# Changes to a minibinder against a tetratricopeptide repeat protein from *Nostoc*

The target is a tetratricopeptide repeat protein from *Nostoc*; the sequence shown may be one domain of it.

Target sequence: VAASLNNLANLYNSQGRYSEAEPLYIEALALTRQLLDEEHLNVESLSNLAQLYNSQGRYSEAEPLFIQALALRRKLLGEEHPNVGASLNDLALLYYSQGRYSEAEPLCVQALDICERQLGANHPNTVTVREGLAYLRDRLPPNPE

Starting binder, 68 residues: SEEIRKKLEEKDKKYQEELKELEEELEEAKEEFEEGEISEEELEEVKLRKRFYLFGYQLFQIIYKRYQ

Every effect on binding described here comes from a computed estimate of the interface, and the structures are modelled too; nothing was measured.

## 1. L59P and Y67A

The first design made two changes to the starting binder, the first template: L59P and Y67A, both in the binder's second helix. Together they were predicted to be severely damaging, and the template was kept. L59 had packed on target residues L93, Y96, G132 and Y135, whereas Y67 had no steady contact. The model gave no reliable placement for the new design, so its contacts cannot be read. Proline is a poor fit within a helix, which probably contributed, though the pair was not separated.

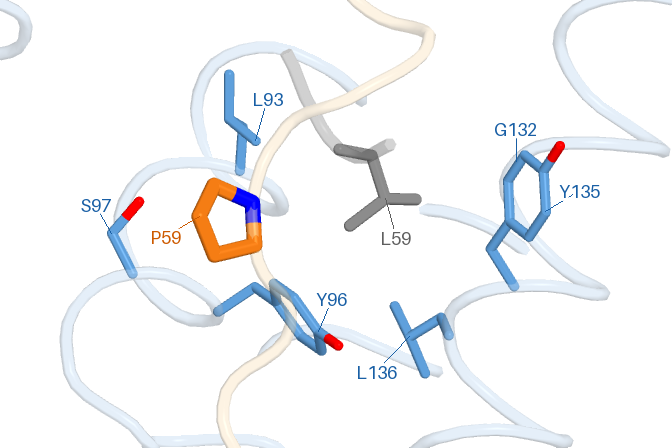
Close-up of L59P, with the old side chain in gray, the new one in orange and target residues including L93, Y96, G132 and Y135 in blue, the variant being laid onto the earlier design's pose. Dashes in these pictures mark polar contacts in a single prediction; the text counts only contacts that most of the models share.

## 2. R49K and Y67F

This design combined R49K with Y67F, again in helix 2. The modelled interaction got weaker, and the template stayed as it was. In the template, R49 packed on target P124 and hydrogen-bonded to target N125 and T128. K49 kept only a marginal contact with N125, while residue 67 had no steady partner before or after. Binder R51 also lost its packing on target A86. Lysine keeps the positive charge but has fewer hydrogen-bonding groups than arginine, which may explain part of the loss.

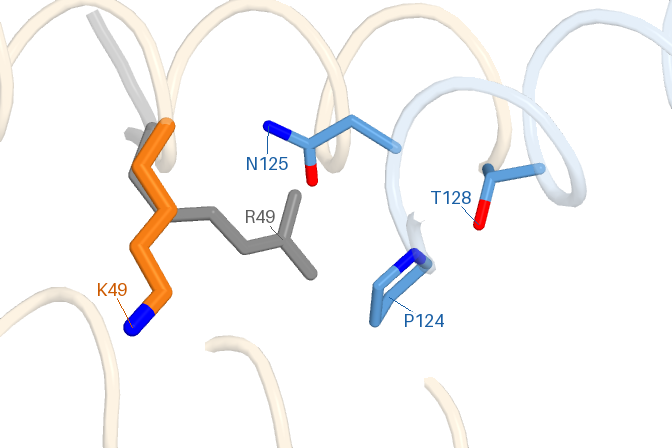
Close-up of R49K with target residues P124, N125 and T128.

## 3. R51M

Here the only change was R51M, one helical turn before F55. It was predicted to be harmful and was not carried forward. R51 had formed a salt bridge with target D90 and packed on target A86, despite lying close to the like-charged target R73. The binder took up a different pose, in which M51 packed on target G132, Y135 and L136. Methionine has no charge to offer D90, so losing that pairing is a likely cost, although the new pose prevents a simple comparison.

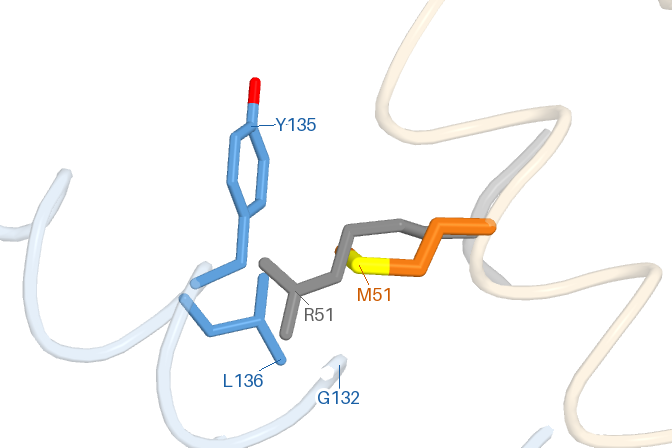
Close-up of R51M with target residues G132, Y135 and L136, the old binder being laid onto the new pose.

## 4. Y15D and F55M

Y15D, in helix 1, was joined by F55M, in helix 2. The pair was predicted to be highly damaging, so the template did not change. Y15 had made only slight contact with target E131 and Y135, but F55 had packed on target N89, L93 and C108. No dependable pose was obtained for the new design. Aspartate would bring a negative charge near E131, and methionine would remove an aromatic ring; either could have hurt, and this design cannot tell them apart.

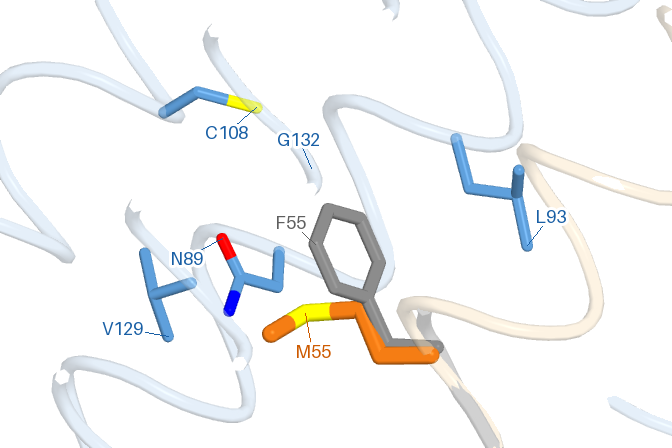
Close-up of F55M with target residues including N89, L93 and C108, the variant being laid onto the earlier design's pose.

## 5. R49A

R49A was tested alone. The change was predicted to be disadvantageous, and R49 remained in the template. The packing on target P124 and the hydrogen bonds to target N125 and T128 disappeared, leaving A49 with a faint contact to N125. A new salt bridge between binder K11 and target E131 evidently did not make up the difference. Alanine is small and has no polar side-chain group, so it could not replace what arginine had supplied.

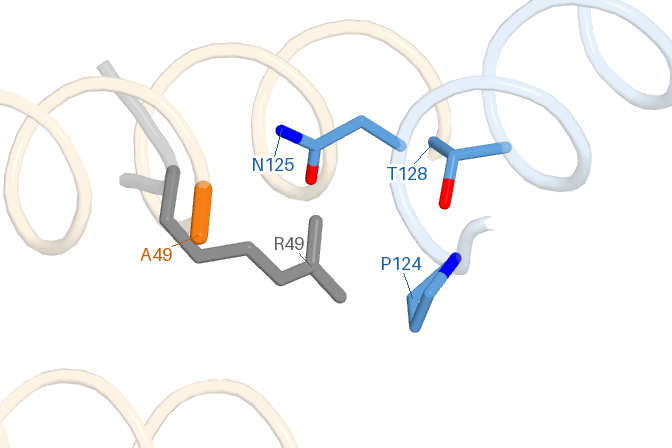
Close-up of R49A with target residues P124, N125 and T128.

## 6. F55W and L59I

Two neighbouring positions on helix 2 changed together: F55W and L59I. The modelled interaction became much stronger, and this design became the new template. W55 kept the packing on target N89, L93 and C108, extended it to T128, V129 and G132, and added a side-chain hydrogen bond to the backbone of N89. I59 still packed on L93, Y96 and Y135 but no longer on G132. Tryptophan's larger aromatic surface is a plausible source of the gain, but the pair alone does not show how much each change contributed.

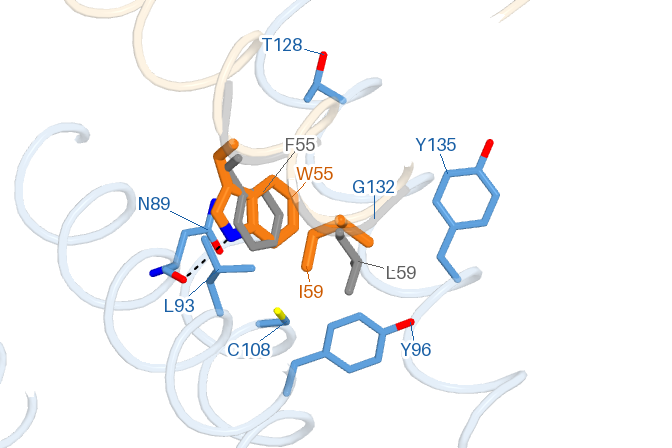
Close-up of F55W and L59I with target residues N89, L93, Y96, C108, T128, G132 and Y135.

## 7. R51H and I59Y

The next design paired R51H with I59Y. It was predicted to be severely harmful, and the template was retained. H51 still packed on target A86 and hydrogen-bonded to target D90, but the salt bridge was gone. Y59 touched the same target residues as I59 had: L93, Y96 and Y135. Histidine is usually less charged than arginine, so a weaker pairing with D90 may have contributed. The contacts do not account for so large a loss.

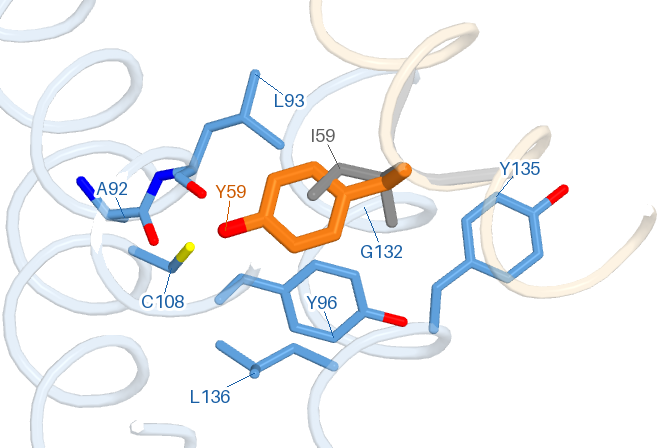
Close-up of I59Y with target residues including L93, Y96 and Y135.

## 8. R51F

R51F put an aromatic ring in place of the arginine. On its own, this change was predicted to be strongly damaging, and it was dropped. The template's R51 packed on target A86 and paired with target D90, close to the positive charge of target R73. The new design had no trustworthy pose, so the fate of those contacts is unknown. Phenylalanine cannot form a salt bridge with D90, which offers a reasonable partial explanation.

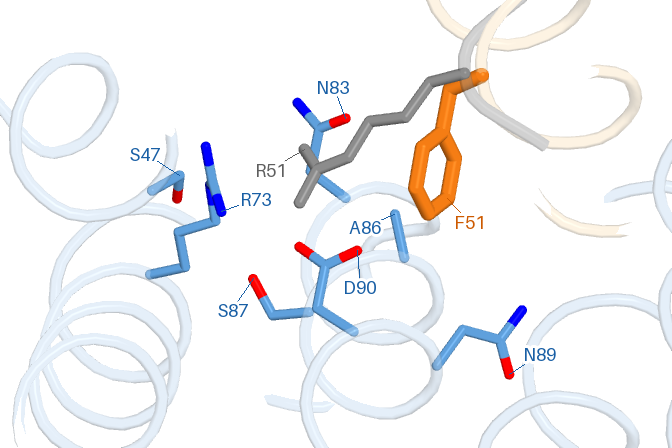
Close-up of R51F with target residues including R73, A86 and D90, the variant being laid onto the earlier design's pose.

## 9. Q58L

In this design, Q58L replaced a polar side chain in helix 2 with a greasy one of similar size. The modelled interaction became far weaker, leaving the template in place. Both Q58 and L58 packed on target L93, although the binder's pose shifted. More hydrophobic character beside a leucine might have seemed favourable, but the prediction went the other way, and the listed contacts do not reveal why.

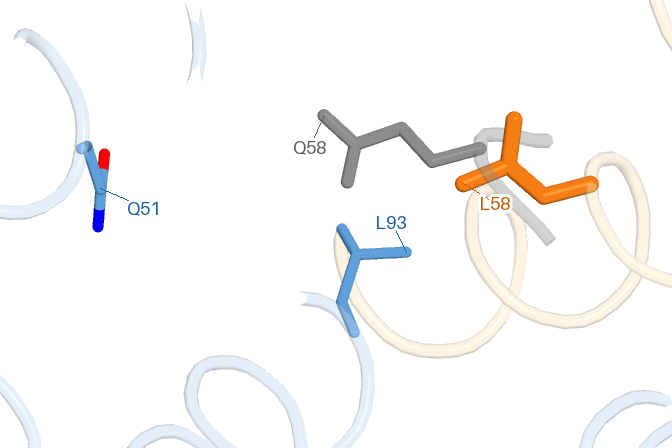
Close-up of Q58L with target residues Q51 and L93.

## 10. R66H

R66H changed a residue near the end of helix 2. It was predicted to be harmless, with no clear gain or loss, and was not carried forward. In the template, R66 sat near the like-charged target R139, in a loop; H66 instead packed on target P141, in the same loop region. Elsewhere, binder L48 lost its packing on target P82. Relief from the nearby positive charge and the loss at L48 may have offset each other.

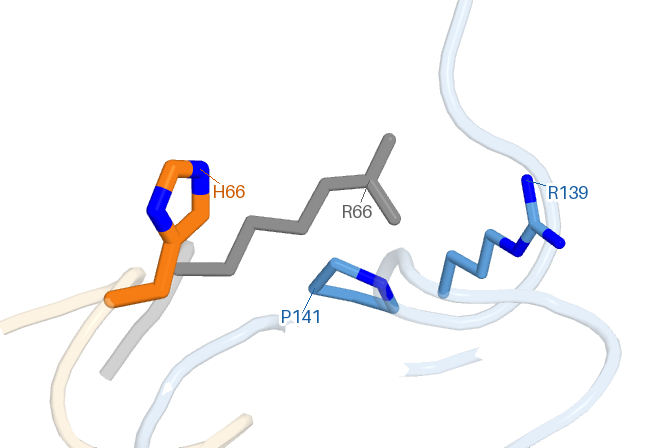
Close-up of R66H with target residues R139 and P141.

## 11. F52E and F60W

F52E and F60W were introduced together in helix 2. The combination was predicted to be highly damaging, and neither change entered the template. F52 had packed on target G85, A86, C115, N125 and V129, and F60 on target Y135. No reliable pose emerged for the new design. Glutamate would place a charge where a hydrophobic ring had been, a likely problem, but the share due to F60W remains unknown.

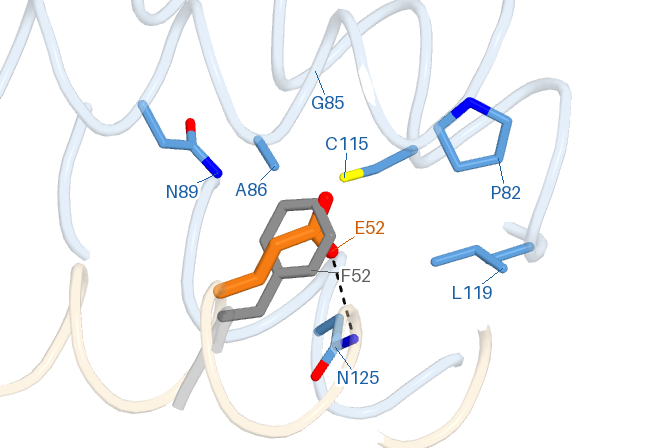
Close-up of F52E with target residues including G85, A86, C115 and N125.

## 12. W55F

W55F restored the original residue at position 55 while keeping I59. The change was predicted to be harmful, so W55 stayed in the template. F55 still packed on target N89, L93 and C108, but the contacts with T128, V129 and G132 and the hydrogen bond to the N89 backbone were lost. Binder R51 also stopped packing on target A86. With I59 held constant, this comparison supports a favourable role for tryptophan, probably through its larger surface and polar ring nitrogen.

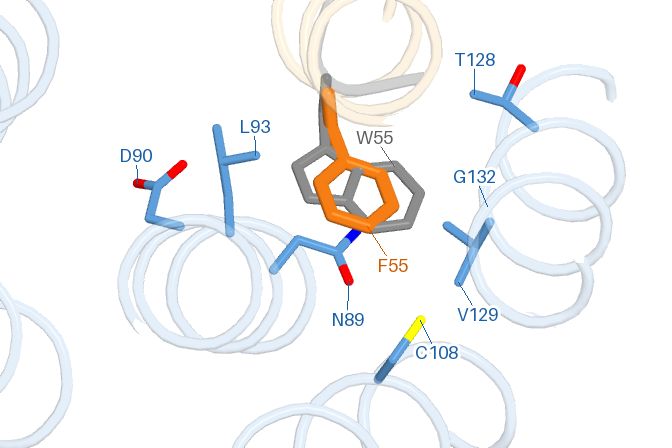
Close-up of W55F with target residues including N89, L93, C108, T128, V129 and G132.

## 13. L48N and W55R

Two hydrophobic residues became polar in this design: L48N and W55R. Together they were predicted to be damaging, and the template was unchanged. N48 exchanged packing on target P82 and N83 for a hydrogen bond to N83. R55 packed on target Q51 and D90 and formed a salt bridge with D90, while binder R51 lost its own. Binder E44 gained a hydrogen bond to target N83, and binder K47 a salt bridge with target E44, but I59 lost contact with target L93 and Y96. The new polar contacts apparently did not repay the lost hydrophobic packing.

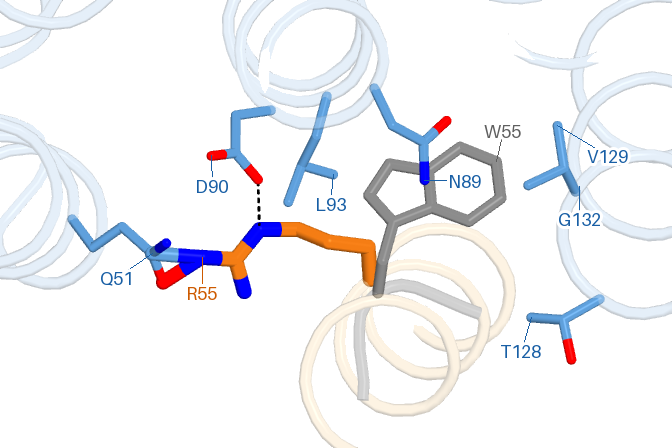
Close-up of W55R with target residues including Q51, N89, D90, L93 and G132.

## 14. L48W

L48W enlarged the side chain near the start of the binder's contact surface. This single change was predicted to be severely damaging and was rejected. L48 had packed on target P82 and N83. The model did not place the new design confidently, so no replacement contacts can be described. Tryptophan is much bulkier than leucine and may not fit here, but that remains an inference from size.

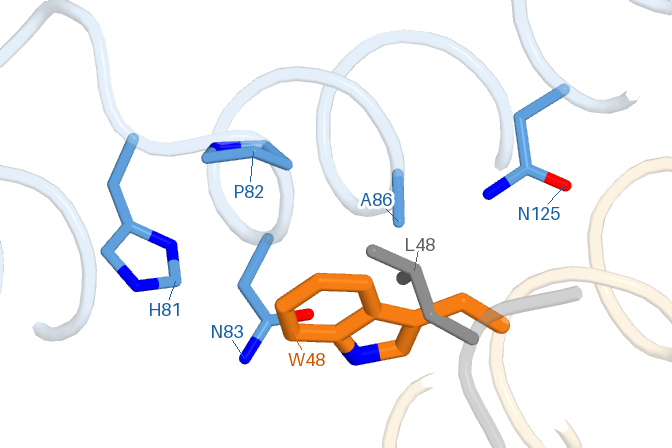
Close-up of L48W with target residues H81, P82, N83, A86 and N125.

## 15. K11E and R51Y

This design changed both helices, with K11E in helix 1 and R51Y in helix 2. The modelled interaction got much weaker, and the template was kept. K11 lost its hydrogen bond to target Y135, and R51 its salt bridge with target D90; neither replacement made a steady contact. F52 also lost target G85, while I59 exchanged target Y135 for L136. Removing two positive charges that had polar partners probably mattered, but the individual effects were not resolved.

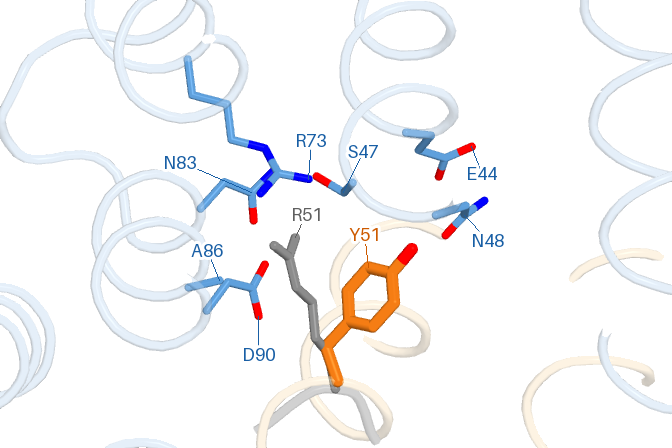
Close-up of R51Y with target residues including E44, R73, A86 and D90.

## 16. L48V and I59E

L48V trimmed one hydrophobic side chain, and I59E replaced another with an acid. The pair was predicted to be strongly harmful, so the template stood. L48 had packed on target P82 and N83, and I59 on target L93, Y96 and Y135. The new design lacked a dependable pose. A charged glutamate is poorly suited to the greasy surroundings of position 59, making it a likely contributor, though L48V was not tested separately.

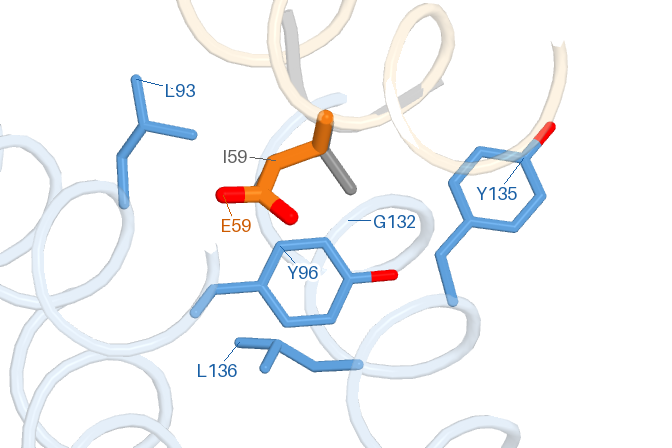
Close-up of I59E with target residues L93, Y96, G132, Y135 and L136, the variant being laid onto the earlier design's pose.

## 17. I62K

I62K gave helix 2 another positive charge. The change was predicted to be advantageous, and the design became the new template. K62 packed on target Y96 and S97, just as I62 had. Elsewhere, binder R49 gained hydrogen bonds to target N125 and T128, while R51 lost its packing on target A86. Contacts at position 62 itself do not explain the improvement; the added bonds at R49 may have helped.

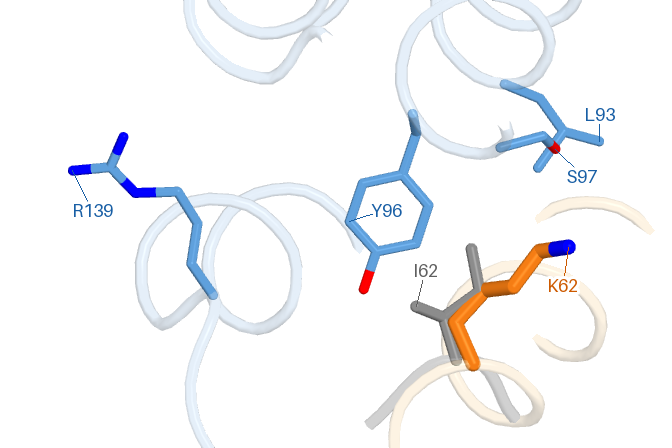
Close-up of I62K with target residues L93, Y96, S97 and R139.

## 18. K11Y

K11Y replaced the lysine in helix 1 with an aromatic residue. It was predicted to be severely damaging, and K11 was retained. The hydrogen bond from K11 to target Y135 vanished, and Y11 had no steady contact. The pose shifted as well: L48 lost target P82, while R49 lost its packing on target P124 and its hydrogen bond to N125. Losing lysine's polar, charged group may have weakened the hold of helix 1.

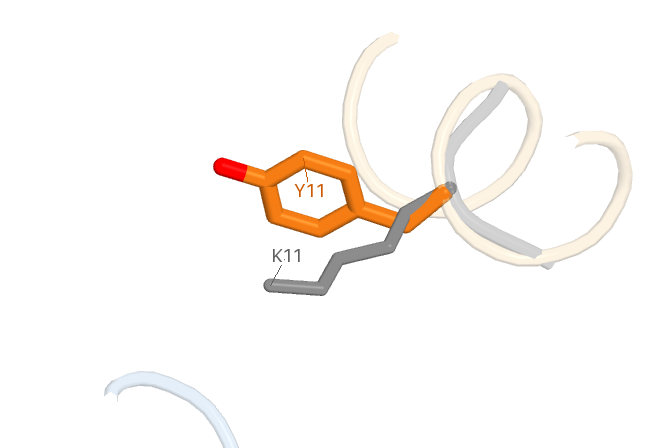
Close-up of K11Y, the old binder being laid onto the new pose, with no target residue close enough to be drawn.

## The resulting design

The best design overall carried F55W, L59I and I62K, and its predicted binding was much stronger than that of the starting binder.

Final binder: SEEIRKKLEEKDKKYQEELKELEEELEEAKEEFEEGEISEEELEEVKLRKRFYLWGYQIFQKIYKRYQ

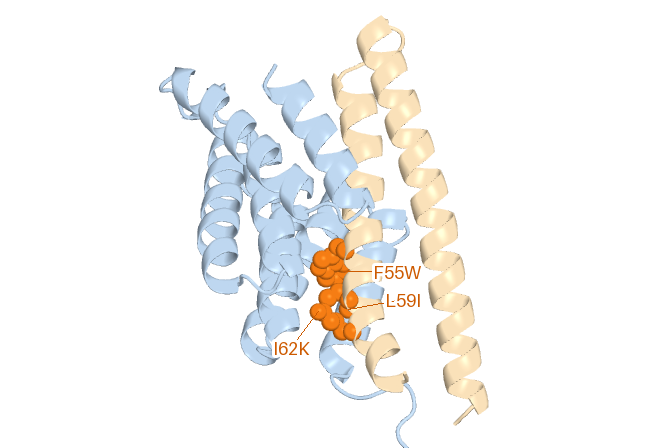
The whole final complex, with the target in pale blue, the binder in pale orange and the side chains that differ from the start as orange spheres.

## What this target wants from a binder

The predictions favor a hydrophobic stripe along helix 2, flanked by positive charges. Position 55 carries much of it and favors tryptophan, which beat phenylalanine in a direct comparison; methionine and arginine fared worse only in paired designs. Position 59 suits leucine or isoleucine, while proline, tyrosine and glutamate all appeared in poor pairs. Phenylalanine is the safer choice at 52, and leucine at 48, where tryptophan alone was strongly unfavorable.

Arginine is favored at 49, near target N125 and T128, and at 51, facing target D90. Lysine is favored at 11, near target Y135, and at 62 over isoleucine. Glutamine should be kept at 58, for reasons the contacts leave open, whereas 66 accepts arginine or histidine. The main things to avoid are losing the positive charge at 51, placing acids in the hydrophobic stripe, and assuming that extra bulk or greasiness will help.